The binder, an antibody Fv, covers two helical stretches and their adjoining loops on a DUF6471 domain-containing protein from Phyllobacteriaceae. This surface mixes alanines and a methionine with polar and charged side chains, several of them acidic.

Target sequence, possibly one domain of the protein: MATRKDNPVNVEYETRAKNLLKGELKRKGVTYAQLAEKLAAMDIHETERNLNNKISRGGFSAAFLLQCLNAIGSENLHLR

Starting binder: VH: DVQLQESGPGLVKPSQSLSLTCTVTGYSIAGLFLHNWIRQFPGNELEWMGYINFNGQTSYNPSLKSRISITRDTSKNQFFLQLNPVTTEDTATYYCARLNFDTLLFDYWGQGTLVTVSA VL: DIKMTQSPSLMSASPGEKVTMTCSASSSLLSNYWYQQKPRSSPKPWIYLTSNLASGVPARFSGSGSGTSYSLTISSMEAEDAATYYCQQNSSSPKTFGAGTKLEIK

Backbone model:
Amino acid sequence: MATRKDNPVNVEYETRAKNLLKGELKRKGVTYAQLAEKLAAMDIHETERNLNNKISRGGFSAAFLLQCLNAIGSENLHLR
Amino acid sequence: DVQLQESGPGLVKPSQSLSLTCTVTGYSIAGLFLHNWIRQFPGNELEWMGYINFNGQTSYNPSLKSRISITRDTSKNQFFLQLNPVTTEDTATYYCARLNFDTLLFDYWGQGTLVTVSA
Amino acid sequence: DIKMTQSPSLMSASPGEKVTMTCSASSSLLSNYWYQQKPRSSPKPWIYLTSNLASGVPARFSGSGSGTSYSLTISSMEAEDAATYYCQQNSSSPKTFGAGTKLEIK
Repeated sequence: MATRKDNPVNVEYETRAKNLLKGELKRKGVTYAQLAEKLAAMDIHETERNLNNKISRGGFSAAFLLQCLNAIGSENLHLR
Repeated sequence: DVQLQESGPGLVKPSQSLSLTCTVTGYSIAGLFLHNWIRQFPGNELEWMGYINFNGQTSYNPSLKSRISITRDTSKNQFFLQLNPVTTEDTATYYCARLNFDTLLFDYWGQGTLVTVSA
Repeated sequence: DIKMTQSPSLMSASPGEKVTMTCSASSSLLSNYWYQQKPRSSPKPWIYLTSNLASGVPARFSGSGSGTSYSLTISSMEAEDAATYYCQQNSSSPKTFGAGTKLEIK
């Protein structure tokens, strides 16, 4: 039984997910503080610290990714 | 040109249902916005009633409990308010308004429609 | 609910005077928002994210604040600025407005 830390494919995908969301935030010019307020306006309550932690780990849910992308106005995501 | 316009009956009897329509032109209500109902009482107090989001999910002011329903018809580019049952305390001017995620403002409002609840 | 308390409820100013009105929140906000409303009109967006002017708002307006304390300032009053100003928050559900500050020209 492998943990998340012992599976290099999981770590690779967590890193890719992190970089993808951070890249989109940078492209839109949205800080974590601004993201927190945009999410709060749609009843999704995350502290700036929790956002930073979740995004930095890259193990966030697909639902969280979609919430963030919608809050910053991103309708397209390029996987390559 | 962006426009929101409220329509519906201006007079409703207590214990009946209030139904309003917001007709939207100039953009699609399926876009990344929140579509809100806001009312203004005779003393000028503003109350946010609720929204329907771009996925059709709703959020309601707890003060309205289970009396409120917000729905939409994206093919007609309209969204709707139902408040049931009403009392004379629901007499107000009702606005529909769009919340823009770039600014987090209610950036466009309808002109408002006065609804009087009277026996 | 976050209660938004505006002060004063009513004020007057002569042309050219500096005007400051305040908005106090019962809990800390991420930011606040202001709307201008004139009689027989719907509210108009005025200030967003505490300090940014909405489109078409004259440069004599400014907003400031943080936490629970916010203000709207007019550096030099003009007759067209007579209106009611509402503060508003999106930090917590339900979204809430202040009771308004009515500003009259003297």

Structures and outcomes here are computed, so every change in binding is a prediction rather than a measurement. H: and L: mark the binder's heavy and light chains, target residues have no prefix, and numbering is sequential along each chain. Each round modifies the reference, the best design so far, and its substitutions are kept only if it comes out ahead.

## Round 1

Q: H:Y51, in CDR-H2, lies against M42 and D43, hydrogen-bonding to D43 and the M42 backbone. L:L30, in CDR-L1, touches E37. What does H:Y51V + L:L30V do?

A: It comes out far behind in the prediction, with no reliable binding geometry. Valine cannot supply tyrosine's reach or hydroxyl, a plausible cause, though either substitution could contribute.

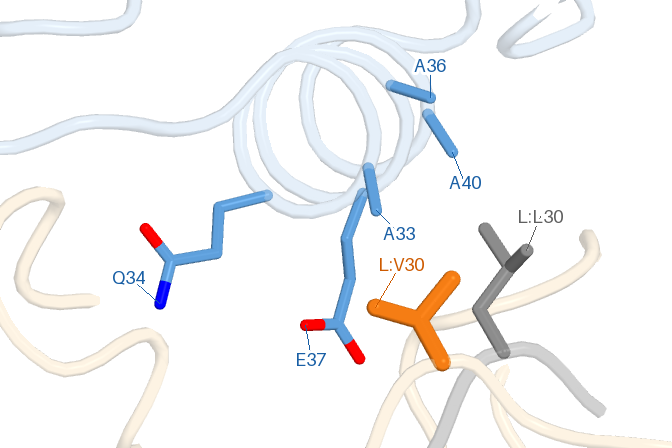
L:L30V near A36, E37 and A40, with the old side chain gray, the new one orange and target residues blue. In every panel, a dashed line is a polar contact in that particular model; some don't hold up in repeat predictions, and the text doesn't count them.

## Round 2

Q: L:N90, in CDR-L3, only grazes A40 and A41. How does H:Y51H + L:N90Q fare, with a smaller ring facing M42 and D43?

A: The pair comes out behind. H:H51 still touches M42 but loses both hydrogen bonds, and L:Q90 remains peripheral. A new backbone bond from L:S91 to H45 apparently fails to compensate.

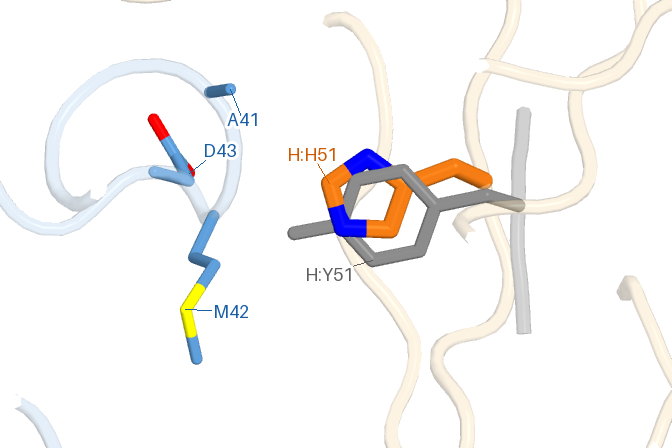
H:Y51H beside A41, M42 and D43.

## Round 3

Q: H:D102, in CDR-H3, brushes K38, and L:S91 brushes A40 and H45. What follows from changing both along with the tyrosine, in H:Y51T + H:D102N + L:S91R?

A: The prediction puts it far behind and cannot place the binder with confidence. Threonine has a hydroxyl but is probably too short to reproduce tyrosine's bonds; the two charge changes may also matter.

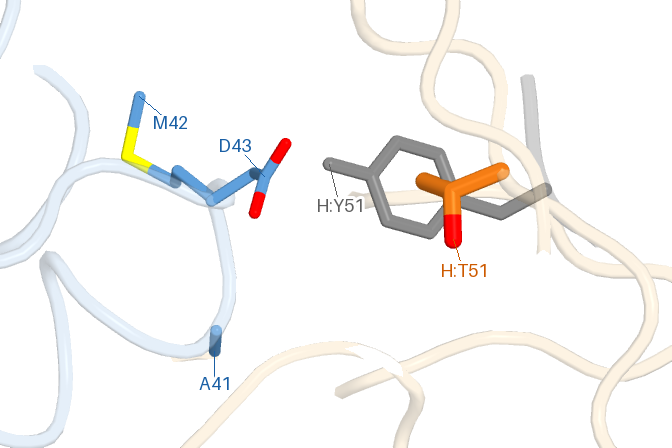
H:Y51T with A41, M42 and D43.

## Round 4

Q: H:F54 rests on M42 and N70, while L:S31 scarcely reaches E37. Where does H:F54Y + L:S31I land?

A: Far behind the reference. L:I31 meets Q34 and E37, but H:Y54 keeps only faint contact with M42 and N70, and H:L32 loses G73. The added hydroxyl may be awkward here, although its effect is not isolated.

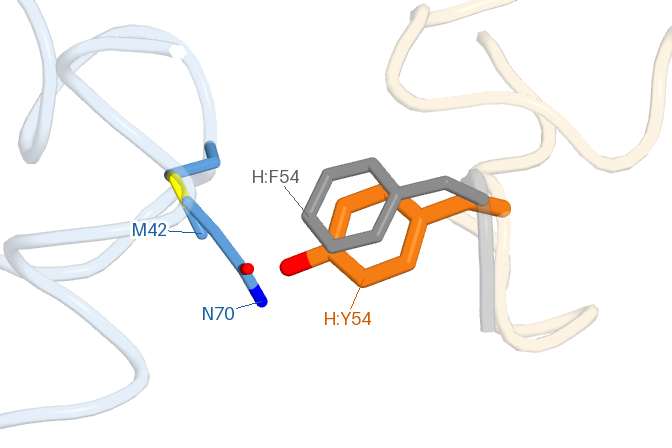
H:F54Y beside M42 and N70.

## Round 5

Q: H:F101 covers M42 and bonds to K38 through its backbone, L:K95 hydrogen-bonds to the A41 backbone, and L:S91 is peripheral. What about H:F101E + L:S91L + L:K95D?

A: This variant comes out far behind, and no dependable complex emerges. Adding two carboxylates near an already acidic surface, while removing a ring and a hydrogen-bond donor, is a likely reason.

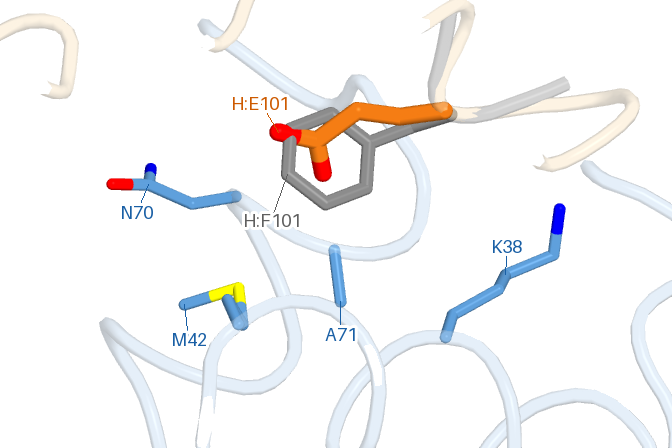
H:F101E laid onto the earlier design's pose, near K38, M42, N70 and A71.

## Round 6

Q: H:F54Y + H:F101L + L:S31R replaces both phenylalanines on M42 and the serine near E37. What is the result?

A: It comes out behind in the prediction. H:Y54 and H:L101 retain their predecessors' contacts, and L:R31 leans on E37 without forming a salt bridge. The contacts do not explain the drop.

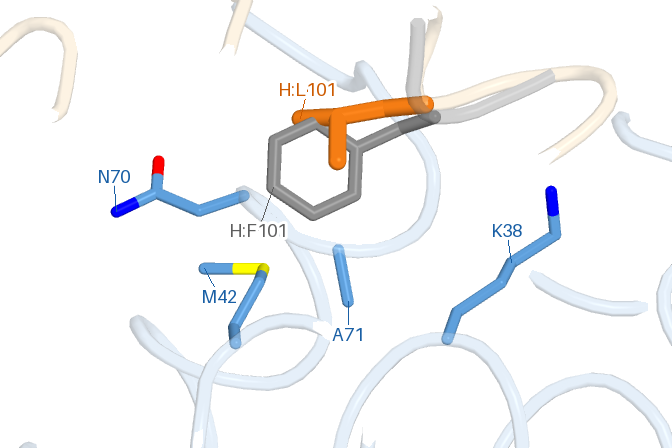
H:F101L among K38, M42, N70 and A71.

## Round 7

Q: H:L32, in CDR-H1, spans N70, G73 and E75; L:S91 skims A40 and H45. How does H:L32V + L:S91K compare?

A: The two designs come out about level, so the reference stays. H:V32 reaches only N70, and L:K91 remains marginal. New contacts, H:L34 with M42 and L:L30 with A33, may offset the loss.

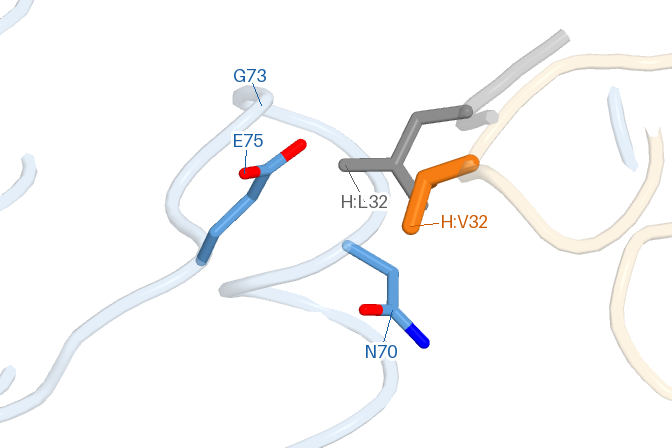
H:L32V beside N70, G73 and E75.

## Round 8

Q: In CDR-H2, H:N53 has no consistent target contact and H:N55 just grazes N70. What does H:N53F + H:N55F do?

A: It comes out ahead in the prediction and becomes the reference. H:F53 settles against M42 and N70, H:F54 gives up M42, and H:F55 finds no steady partner. An aromatic ring suits methionine's nonpolar side chain, making H:F53 the likelier contributor, though neither substitution is tested alone.

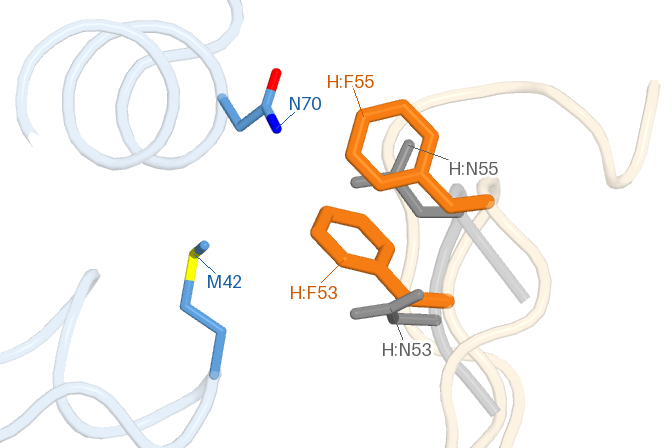
H:N53F + H:N55F with M42 and N70.

## Round 9

Q: H:F54 now touches N70, while H:S59 hydrogen-bonds to D43 and L:K95 to the A41 backbone. How does H:F54Y + H:S59R + L:K95I fare?

A: It falls far behind. H:Y54 keeps N70 and H:R59 forms a salt bridge with D43, but H:Y51 loses its hold on D43 and its packing against M42, and L:I95 makes no lasting contact. The salt bridge seems a poor trade for the existing hydrogen bonds.

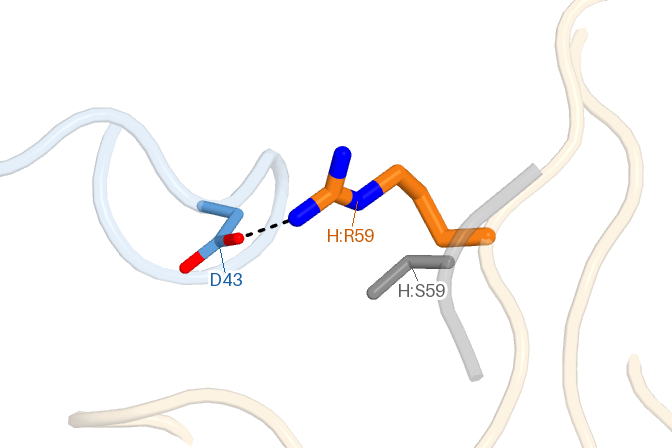
H:S59R next to D43.

## Round 10

Q: H:L104 lies against E37 and K38, and L:S31 hydrogen-bonds to E37 in this reference. What follows from H:L104E + L:S31H?

A: The prediction leaves it far behind, with the binder's position uncertain. The new glutamate may repel E37, and histidine may not preserve serine's bond.

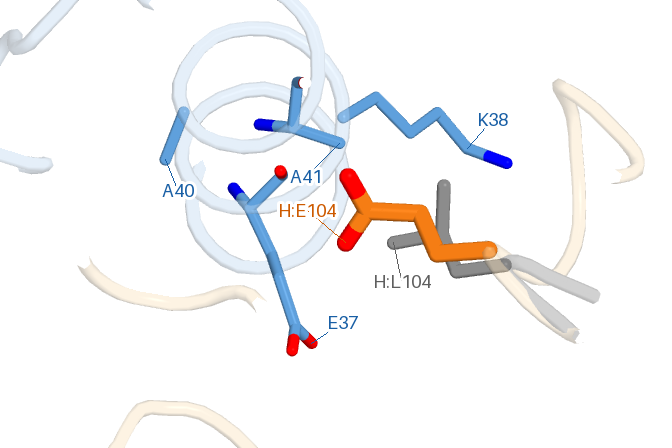
H:L104E laid onto the earlier design's pose, near E37, K38, A40 and A41.

## Round 11

Q: L:L30 and L:Y33 both touch E37, the tyrosine also hydrogen-bonding to it. Where does L:L30F + L:Y33F land?

A: Ahead in the prediction, and both substitutions carry forward. L:F30 spreads over A36, E37 and A40, L:F33 hardly reaches E37, and L:N90 gains contact with A41. Small alanines probably leave room for a flat ring against the helix, which may outweigh the lost hydrogen bond.

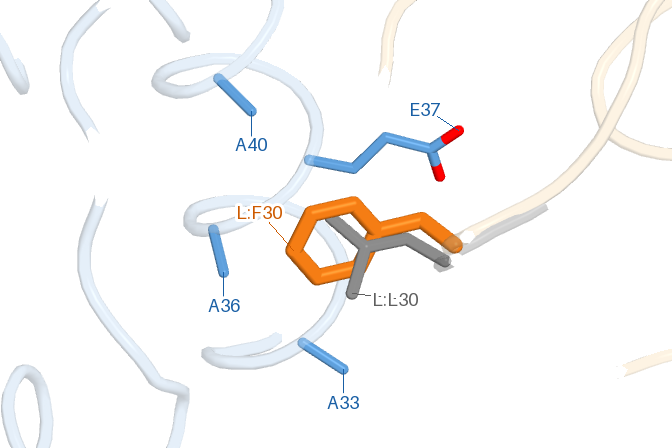
L:L30F beside A33, A36, E37 and A40.

## Round 12

Q: H:Y51 bonds to D43 and the M42 backbone, and H:L104 sits on E37 and K38. What does H:Y51W + H:L104M do?

A: The variant comes out behind. H:M104 keeps leucine's partners. H:W51 still touches M42 and D43 but exchanges tyrosine's bonds for one to the A41 backbone, while the light chain loses packing on A40 and A41. Tryptophan's different shape and donor position may be responsible.

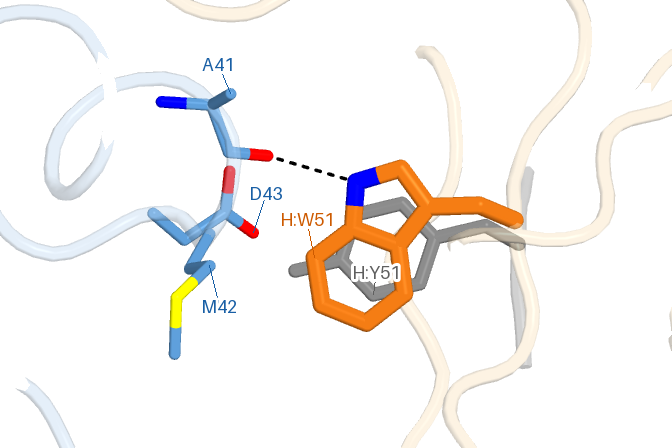
H:Y51W with A41, M42 and D43.

## Round 13

Q: H:H35 in CDR-H1, and H:L99 and H:L105 in CDR-H3, all lack steady target contacts. How does H:H35Q + H:L99F + H:L105S compare?

A: It comes out ahead, and all three enter the reference. H:F99 reaches A41, while H:Q35 and H:S105 stay off the target. H:L32 gains S74, H:F54 gains E75 and H:F101 presses against K38, though H:Y51 loses its packing on M42. The ring plausibly fills space over A41; the other substitutions could act indirectly.

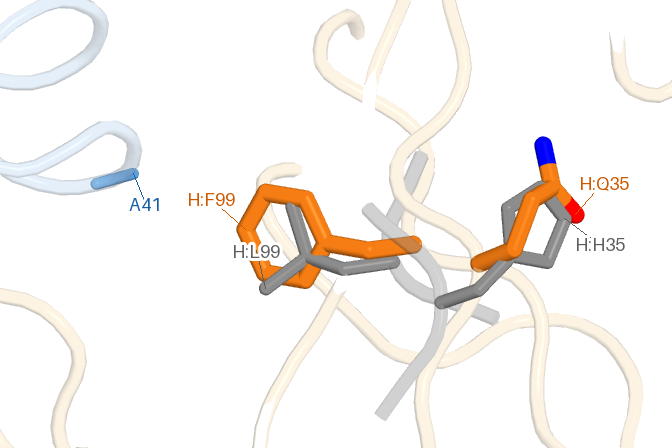
H:L99F + H:H35Q shown with A41.

## Round 14

Q: H:A30 has no regular partner, H:F55 now rests on target L66, and L:N90 touches A41. What about H:A30T + H:F55S + L:N90T?

A: In the prediction it ends far behind. Neither H:T30 nor H:S55 engages the target, L:T90 only brushes A40 and A41, and the packing just gained on S74, E75 and K38 disappears. The replaced side chains may help seat the wider interface.

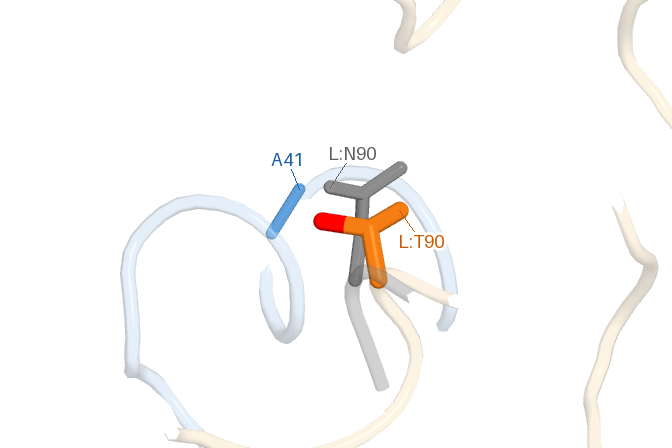
L:N90T beside A41.

## Round 15

Q: H:F54 lies on N70 and E75, and H:F99 on A41. What is the effect of H:F54R + H:F99S?

A: The pair comes out far behind. H:R54 forms a salt bridge with E75 but leaves N70, and neither H:S99 nor L:N90 holds A41. A charge pair apparently cannot repay the packing lost with two rings.

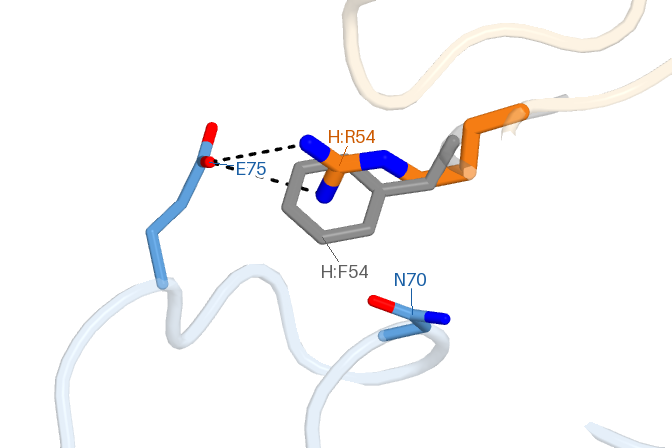
H:F54R near N70 and E75.

## Round 16

Q: H:F101 touches K38, M42 and A71 and keeps its backbone bond to K38. L:S31 bonds to E37 through both backbone and side chain. How does H:F101W + L:S31Y fare?

A: It comes out far behind, without a trustworthy model of the complex. Both replacements are larger, so crowding at either site is a reasonable guess.

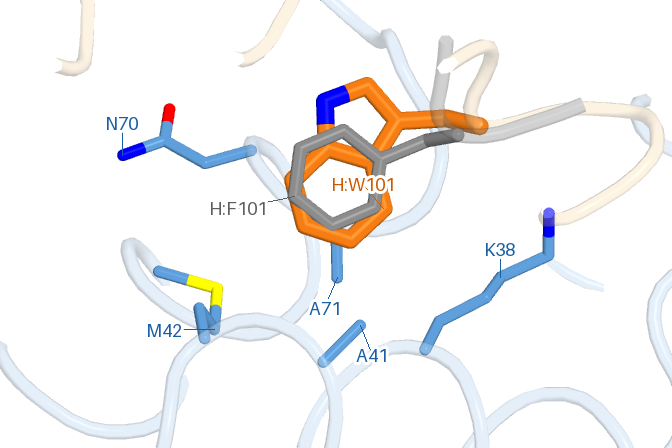
H:F101W among K38, A41, M42, N70 and A71.

## Round 17

Q: H:F53 covers M42 and N70, while L:L49, in CDR-L2, grazes E37. Where does H:F53V + L:L49P land?

A: Behind in the prediction. Neither new residue holds a target contact, H:Y51 loses D43, and H:F54 loses N70. This suggests that H:F53 supports its neighbours, although proline could also disturb its own loop.

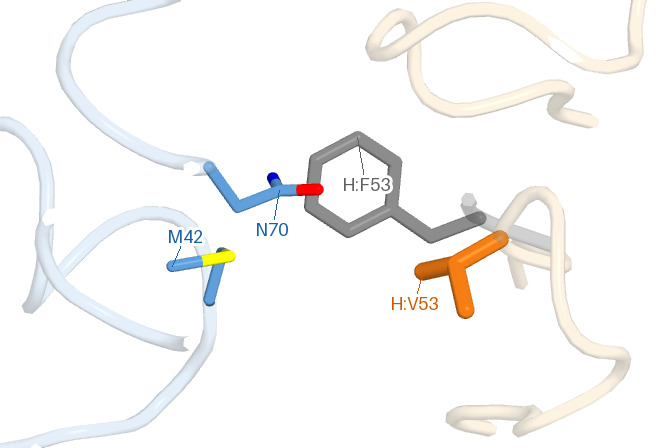
H:F53V beside M42 and N70.

## Round 18

Q: H:F54 meets N70 and E75, H:L104 meets E37 and K38, and L:S92 skims H45. What does H:F54G + H:L104F + L:S92V do?

A: The prediction places it far behind and yields no convincing arrangement. Glycine removes a packing surface and may loosen CDR-H2, while phenylalanine may crowd the helix; the effects cannot be separated.

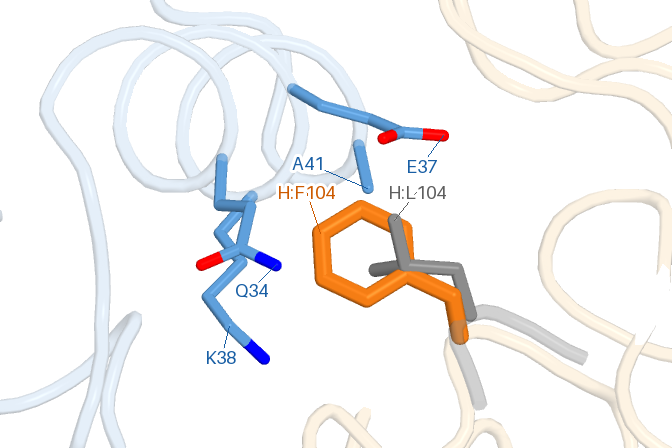
H:L104F near Q34, E37, K38 and A41.

## What the predictions favor

The best design is the reference from round 13, far ahead of the start in predicted binding and with a confidently modelled interface. It carries H:H35Q + H:N53F + H:N55F + H:L99F + H:L105S + L:L30F + L:Y33F.

Final binder: VH: DVQLQESGPGLVKPSQSLSLTCTVTGYSIAGLFLQNWIRQFPGNELEWMGYIFFFGQTSYNPSLKSRISITRDTSKNQFFLQLNPVTTEDTATYYCARFNFDTLSFDYWGQGTLVTVSA VL: DIKMTQSPSLMSASPGEKVTMTCSASSSLFSNFWYQQKPRSSPKPWIYLTSNLASGVPARFSGSGSGTSYSLTISSMEAEDAATYYCQQNSSSPKTFGAGTKLEIK

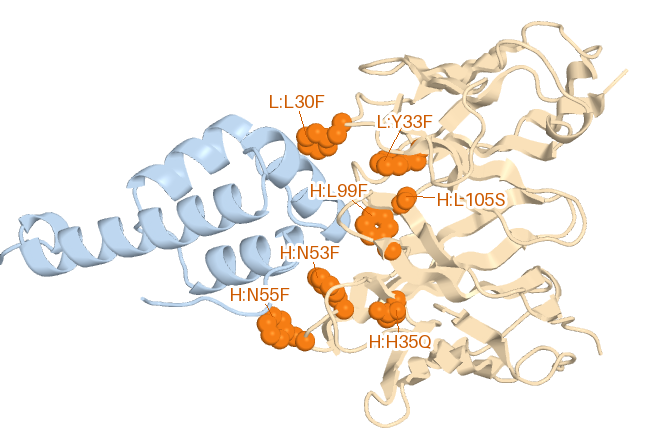
The final complex, with the target pale blue, the binder pale orange and side chains that differ from the start as orange spheres.

The predictions favor broad nonpolar packing, mostly by phenylalanine. H:F53 and H:F101 cover M42, H:F99 covers A41, and L:F30 lies across A36, E37 and A40. H:F54 and H:F55 extend the patch to N70, E75 and target L66, while H:L104 rests on E37 and K38. H:L32 appears more tolerant of a smaller side chain.

They also favor keeping the central hydrogen-bond donors: H:Y51 for D43 and the M42 backbone, the small hydroxyl side chains of H:S59 and L:S93 for D43, L:K95 for the A41 backbone, and L:S31 for E37.

Every round combines substitutions, so lessons about single positions remain inferences. With that limit, the predictions argue against replacing H:Y51, H:F54 or H:F101, even with another aromatic residue, against enlarging L:S31, against adding carboxylates near this acidic surface, and against giving up established packing and hydrogen bonds for a salt bridge.